Client: How does a binder cover a surface where exposed aromatic rings lie among charged side chains and loop backbone that needs hydrogen-bond partners? My target is the Herpetosiphon protein annotated as alkyl hydroperoxide reductase/thiol specific antioxidant/Mal allergen.

Target sequence: MDSTTLKVGDQAPDWTLTGTEGDVHLASFQGQKNVVLLFYPLDFSPVCSLQLPSYQARKPEFDQRDTEIFGISTDSKWSHKAFSEQLGLEYQLLSDYQRHVSEAYGVLRPEGFTNRAVFVIDKAGIIRHVSVTNPGQQPDQNEVIRVLETL

Starting minibinder, 84 residues: SAEEARRIRKVTIEAQDLADIGFKMAEELGVEEVEEVLRRLDEMIKYLEENLGDNEYARFLYARIKNVHALVARALEKAKKALQ

Modelled complex:
Amino acid sequence: MDSTTLKVGDQAPDWTLTGTEGDVHLASFQGQKNVVLLFYPLDFSPVCSLQLPSYQARKPEFDQRDTEIFGISTDSKWSHKAFSEQLGLEYQLLSDYQRHVSEAYGVLRPEGFTNRAVFVIDKAGIIRHVSVTNPGQQPDQNEVIRVLETL
Amino acid sequence: SAEEARRIRKVTIEAQDLADIGFKMAEELGVEEVEEVLRRLDEMIKYLEENLGDNEYARFLYARIKNVHALVARALEKAKKALQ
């Protein structure tokens, strides 16, 4: 239940999603950027209000490593805009309203929201880190940075 | 249980639809429609508390819906004052 079938070495499933600042297409970053994809269960829920700002606070460390950060949940863009403003986020929140991407990444729960998960996707589009936890528990952010240091 | 997950899922989806409307309509000053959104969110809070109060995922959803309700309610009050 608290895991996905995707593993390190798999090609990350592709997507185009509506973000808080426009559409984002994963494959457009190939050759250019690493991507850290932060699945979180729901806007305005417990833990999400701590995790997302903690990534914002360390955004310069990700920028230094040619890495884009995106949050993703099944909430709408209107909910995401309000949540992003509340938290002061500069990185985009992506709307997986139809749940297809959450299903492809194996993180969608039967309750209709996701587990909390972090994927690190390198410049070749390959998954280099996966962690999945229950909605109330944060994956280790330092491990994400450590993985990026090896890329 | 699988039955509880299905019931929670229905609330999850309906609450996301209501939140979308509530945040969108508060920016567009649709006072009466936002008031209906708030009443529906209150019903969902009560439903979760009374029927699924022991389920950890229902409690997680409940906490999120309470926060959405509070924010939409604040936006509504601000919009009403602007119309006076």

Consultant: It has to match greasy and polar patches together, here using its first and third helices. Every structure and binding outcome we discuss is computed, with no measurement behind it. Each variant is compared with the baseline, the best design up to that point.

Client: What does p.Thr12Arg + p.Asp20Arg do in helix 1?

Consultant: Computed binding goes down sharply. In the baseline, binder Thr12 hydrogen-bonds to the backbone of target Glu111 and rests on Gly112 and Phe113, while binder Asp20 bonds to target Ser76. The variant cannot be placed reliably. Added positive charge near target Arg99 may be unwelcome, but neither mutation is isolated.

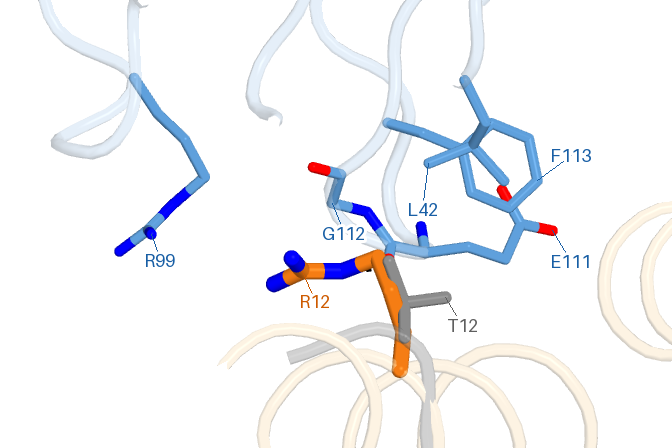
The p.Thr12Arg site, with the old side chain gray, the new one orange, and target residues including Arg99, Glu111 and Phe113 blue. Here and below, any dashes link polar atoms that lie close in one sampled model; the text goes by what most predictions agree on, which may be fewer bonds.

Client: And p.Leu71Pro, in helix 3?

Consultant: It is predicted to boost binding greatly, and becomes the baseline. Both side chains touch target Phe44, but that ring gains contact with binder Asn67 and loses it with Arg64. Proline usually strains a helix, so the benefit may come from a smaller residue letting the ring settle differently.

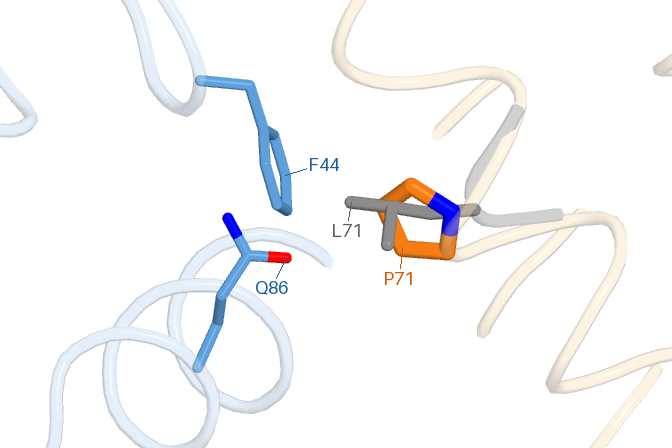
Binder p.Leu71Pro beside target Phe44 and Gln86.

Client: How does p.Asn67Thr fare, a turn earlier?

Consultant: It is expected to hurt binding badly. Threonine keeps both the packing and the backbone hydrogen bond with target Phe44, yet binder Ala63 leaves target Pro46, and binder Arg64 leaves target Ser45. Branching close to the backbone may nudge the helix off this loop.

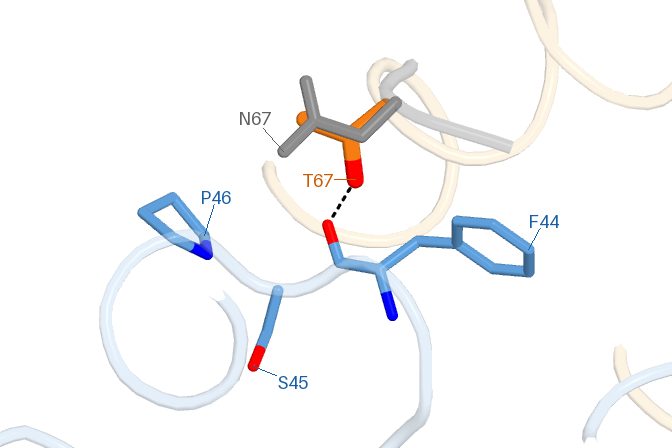
Binder p.Asn67Thr with target Phe44, Ser45 and Pro46.

Client: What about p.Phe23Tyr + p.Ala63Gln, in helices 1 and 3?

Consultant: The pair is predicted to impair binding severely. Binder Phe23 lies against target Phe44, Trp78, Ser79 and Ala82; tyrosine loses the aromatic partners, and binder Lys24 also parts from Trp78. Binder Gln63 touches target Pro46, as alanine does. The hydroxyl may suit this greasy patch poorly, though the larger glutamine could share the blame.

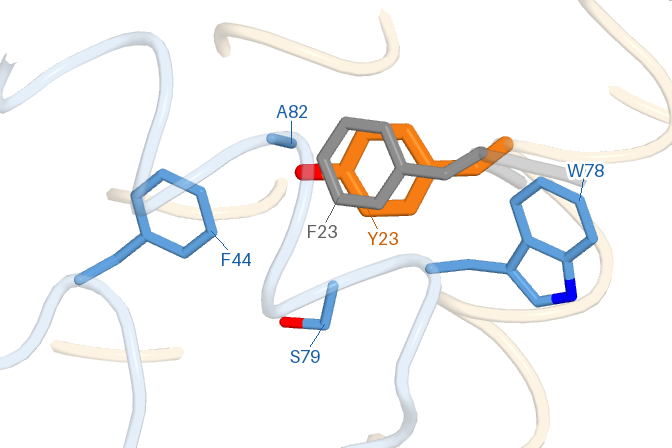
Binder p.Phe23Tyr among target Phe44, Trp78, Ser79 and Ala82.

Client: What happens with p.Phe60Val in helix 3?

Consultant: Computed binding drops a long way. Binder Phe60 reaches target Pro41, Ser45, Pro46, Phe113 and Pro135, whereas valine reaches only Phe113. Binder Arg64 also loses its hydrogen bond to the backbone of target Asp43. Valine probably leaves a largely nonpolar pocket underfilled.

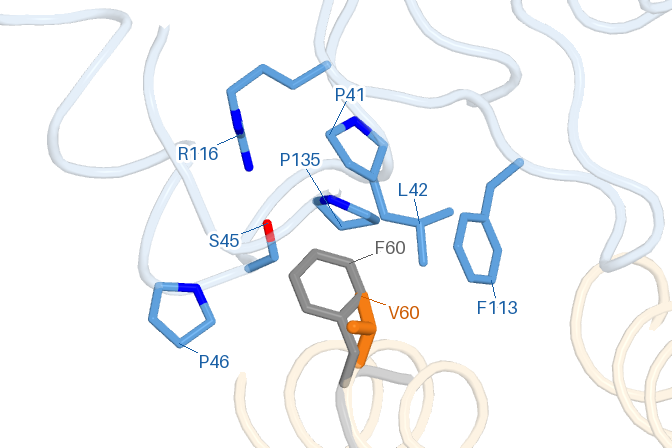
Binder p.Phe60Val amid target residues including Pro41, Phe113 and Pro135.

Client: And p.Arg64Asn + p.Pro71Ala, on the same helix?

Consultant: Together they are predicted to improve binding, and both enter the baseline. Binder Asn64 retains the contact with target Leu42 and the bond to the Asp43 backbone, giving up arginine's contact with Ser45 and salt bridge to Asp75. Binder Ala71 still touches target Phe44. Alanine may offer smallness without proline's strain, but the credit cannot be assigned to either mutation.

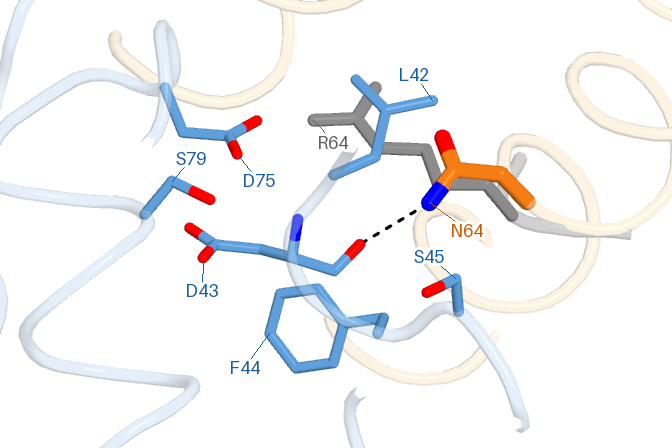
Binder p.Arg64Asn near target Leu42, Asp43, Ser45 and Asp75.

Client: How does p.Phe23Met compare?

Consultant: Predicted binding is about level, so phenylalanine stays. Methionine keeps target Phe44, Trp78 and Ala82, though not Ser79. Nearby, binder Asp20 trades its bond to target Ser76 for bonds to the backbone of Lys77 and Trp78. A flexible nonpolar chain can apparently stand in for the ring.

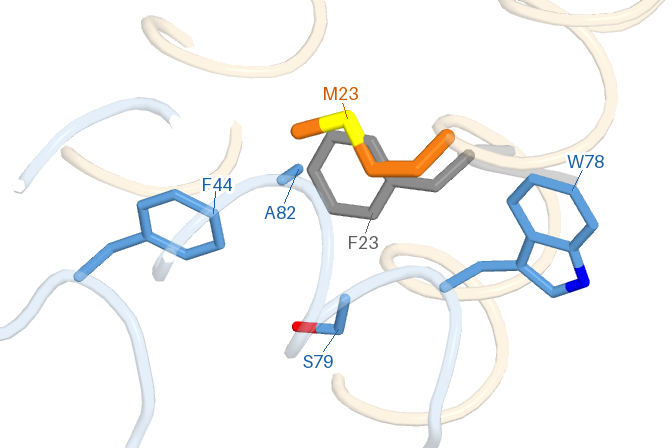
Binder p.Phe23Met facing target Phe44, Trp78, Ser79 and Ala82.

Client: What of p.Phe23Gln + p.Asn67Met?

Consultant: This variant is predicted to diminish binding greatly. Binder Gln23 holds on to target Trp78 alone. Binder Met67 still touches target Phe44, but its side chain cannot donate the hydrogen bond to that backbone, and binder Val68 loses Phe44 altogether. Either a polar group in a greasy patch or the missing bond could be responsible.

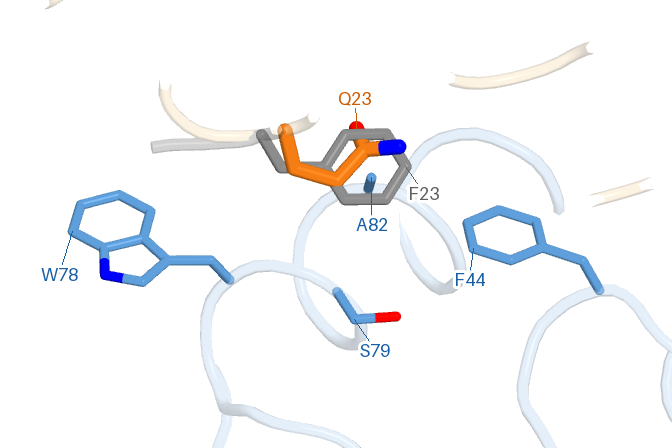
Binder p.Phe23Gln with target Phe44, Trp78, Ser79 and Ala82.

Client: Where does p.Asn64Thr rank?

Consultant: Computed binding hardly moves, and Asn64 remains. Threonine keeps target Leu42 and adds Ser45, but drops the bond to the Asp43 backbone. That bond seems dispensable, or the new packing offsets its loss.

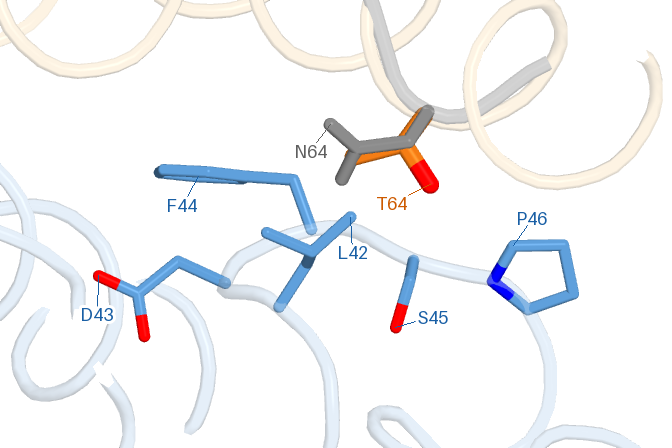
Binder p.Asn64Thr along target residues Leu42 through Pro46.

Client: What does p.Asp20Trp give?

Consultant: It is expected neither to help nor to hurt, so the baseline stands. The hydrogen bond to target Ser76 gives way to packing against Ser76, Trp78 and Tyr97. There is apparently room for bulk here, which suggests that size at binder position 20 is not what troubles the double arginine variant.

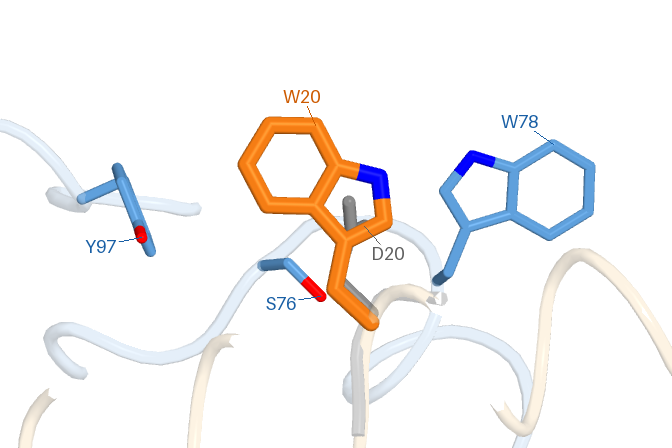
Binder p.Asp20Trp beside target Ser76, Trp78 and Tyr97.

Client: And p.Ile8Lys, early in helix 1?

Consultant: Computed binding goes down steeply. Binder Ile8 leans on target Glu111, so lysine might seem to offer a salt bridge, but the variant has no dependable bound arrangement. Isoleucine's nonpolar bulk may support the interface or the binder's own fold; the contacts cannot settle which.

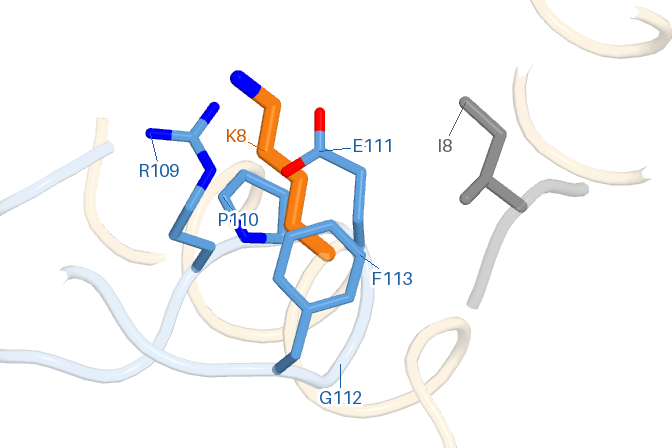
The p.Ile8Lys variant laid onto the earlier design's pose, beside target Arg109 through Phe113.

Client: What about p.Lys78Gly, late in helix 3?

Consultant: Binding is predicted to stay much the same, and the mutation is not kept. Binder Lys78 only grazes target Glu85, and glycine makes no lasting contact, so there is probably little to lose at this edge.

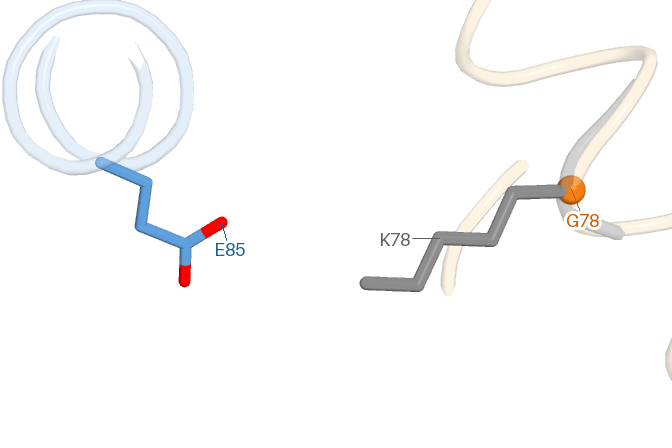
Binder p.Lys78Gly near target Glu85.

Client: How does p.Glu27Asp do in helix 1?

Consultant: It leaves computed binding essentially unchanged, and Glu27 stays in the binder. Either acid rests against target Trp78, suggesting that this contact tolerates a slightly shorter side chain.

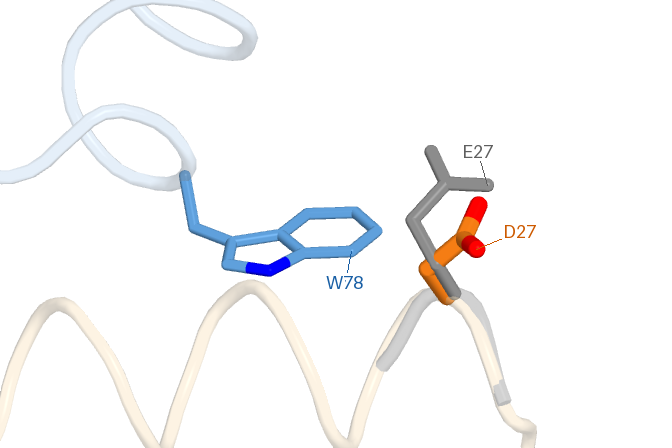
Binder p.Glu27Asp next to target Trp78.

Client: And p.Phe23Ile?

Consultant: That is expected to hurt binding. Isoleucine touches target Trp78 and Ala82 but misses Phe44 and Ser79, and binder Val68 loses Phe44 too. Since methionine is tolerated and keeps Phe44, while the tyrosine and glutamine variants lose it, reaching that ring seems to matter beyond simply being nonpolar.

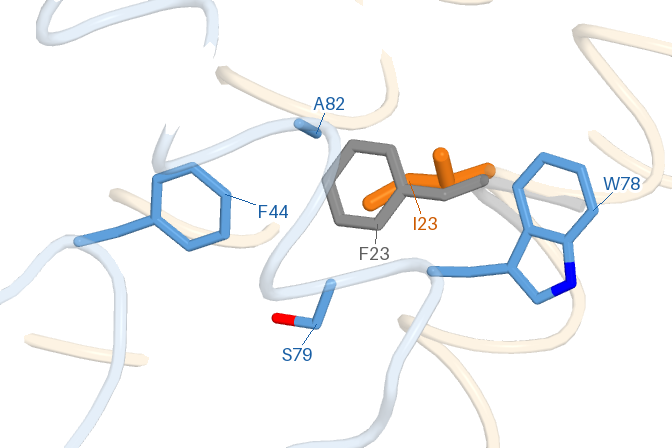
Binder p.Phe23Ile among target Phe44, Trp78, Ser79 and Ala82.

Client: What comes of p.Thr12Leu + p.Phe60Tyr?

Consultant: Predicted binding holds roughly steady, so neither is adopted. Binder Leu12 gives up the backbone bond to target Glu111, keeps Gly112 and adds Leu42 and Phe113. Binder Tyr60 occupies phenylalanine's pocket and hydrogen-bonds to target Ser45. Both may be tolerated, or a gain from one may hide a loss from the other.

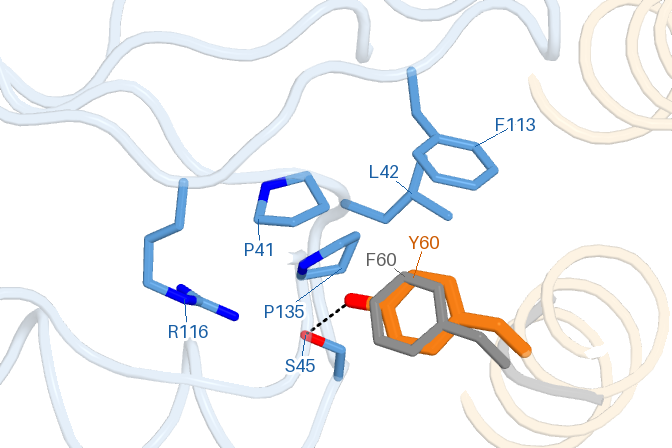
Binder p.Phe60Tyr amid target residues including Leu42, Ser45 and Phe113.

Client: How about p.Arg74Asn + p.Lys78Glu in helix 3?

Consultant: No real change in binding is predicted, and the baseline is retained. Binder Arg74's hydrogen bond to target Gln86 disappears, as does binder Lys78's faint touch on target Glu85, and neither replacement engages the target consistently. Water probably competes well for such peripheral polar contacts.

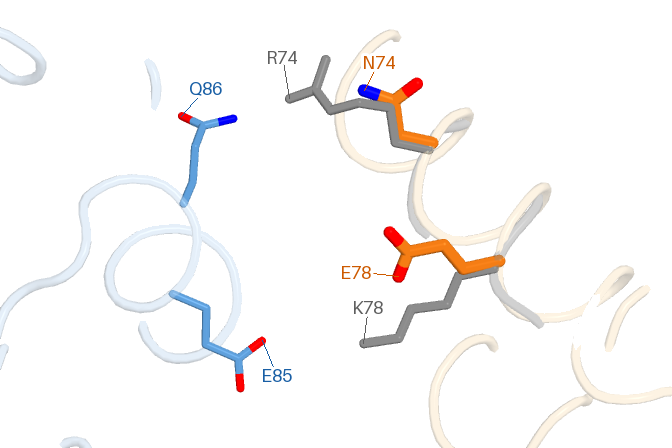
Binder p.Arg74Asn + p.Lys78Glu opposite target Glu85 and Gln86.

Client: Which design is best overall?

Consultant: The one carrying p.Arg64Asn + p.Leu71Ala relative to the start. Its computed binding is far better, and its interface is confidently predicted.

Its sequence: SAEEARRIRKVTIEAQDLADIGFKMAEELGVEEVEEVLRRLDEMIKYLEENLGDNEYARFLYANIKNVHAAVARALEKAKKALQ

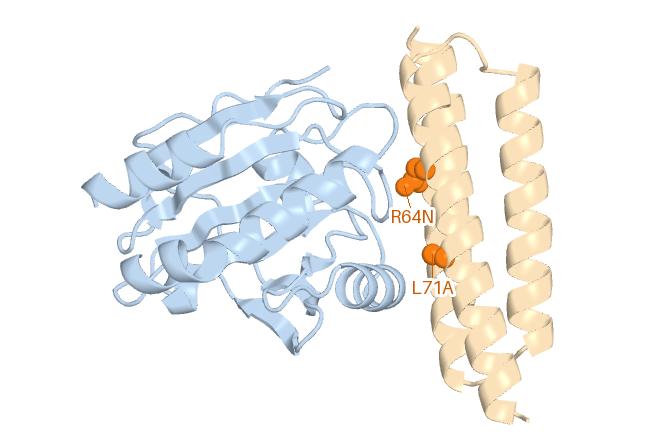
The whole final complex, with the target pale blue, the binder pale orange, and side chains that differ from the start as orange spheres.

Client: So what does this target want from a binder?

Consultant: The predictions favor large nonpolar anchors at binder positions 23 and 60. Position 23 should span target Phe44 and Trp78, as phenylalanine or methionine does. Position 60 suits an aromatic ring filling the pocket formed by target Pro41, Leu42, Phe113 and Pro135. Around target Phe44, they favor binder Asn67 bonding to the loop backbone and a small residue at 71, with alanine there accompanied by asparagine or threonine at 64. Binder Ile8 is also worth keeping, while positions 20, 27, 74 and 78 accept some variation.

They disfavor lysine at binder position 8, paired arginines at 12 and 20, and leucine at 71. Also avoid the early-branching side chains of Ile23, Val60 and Thr67, and treat polar groups at 23 with caution, although that evidence comes only from paired mutations.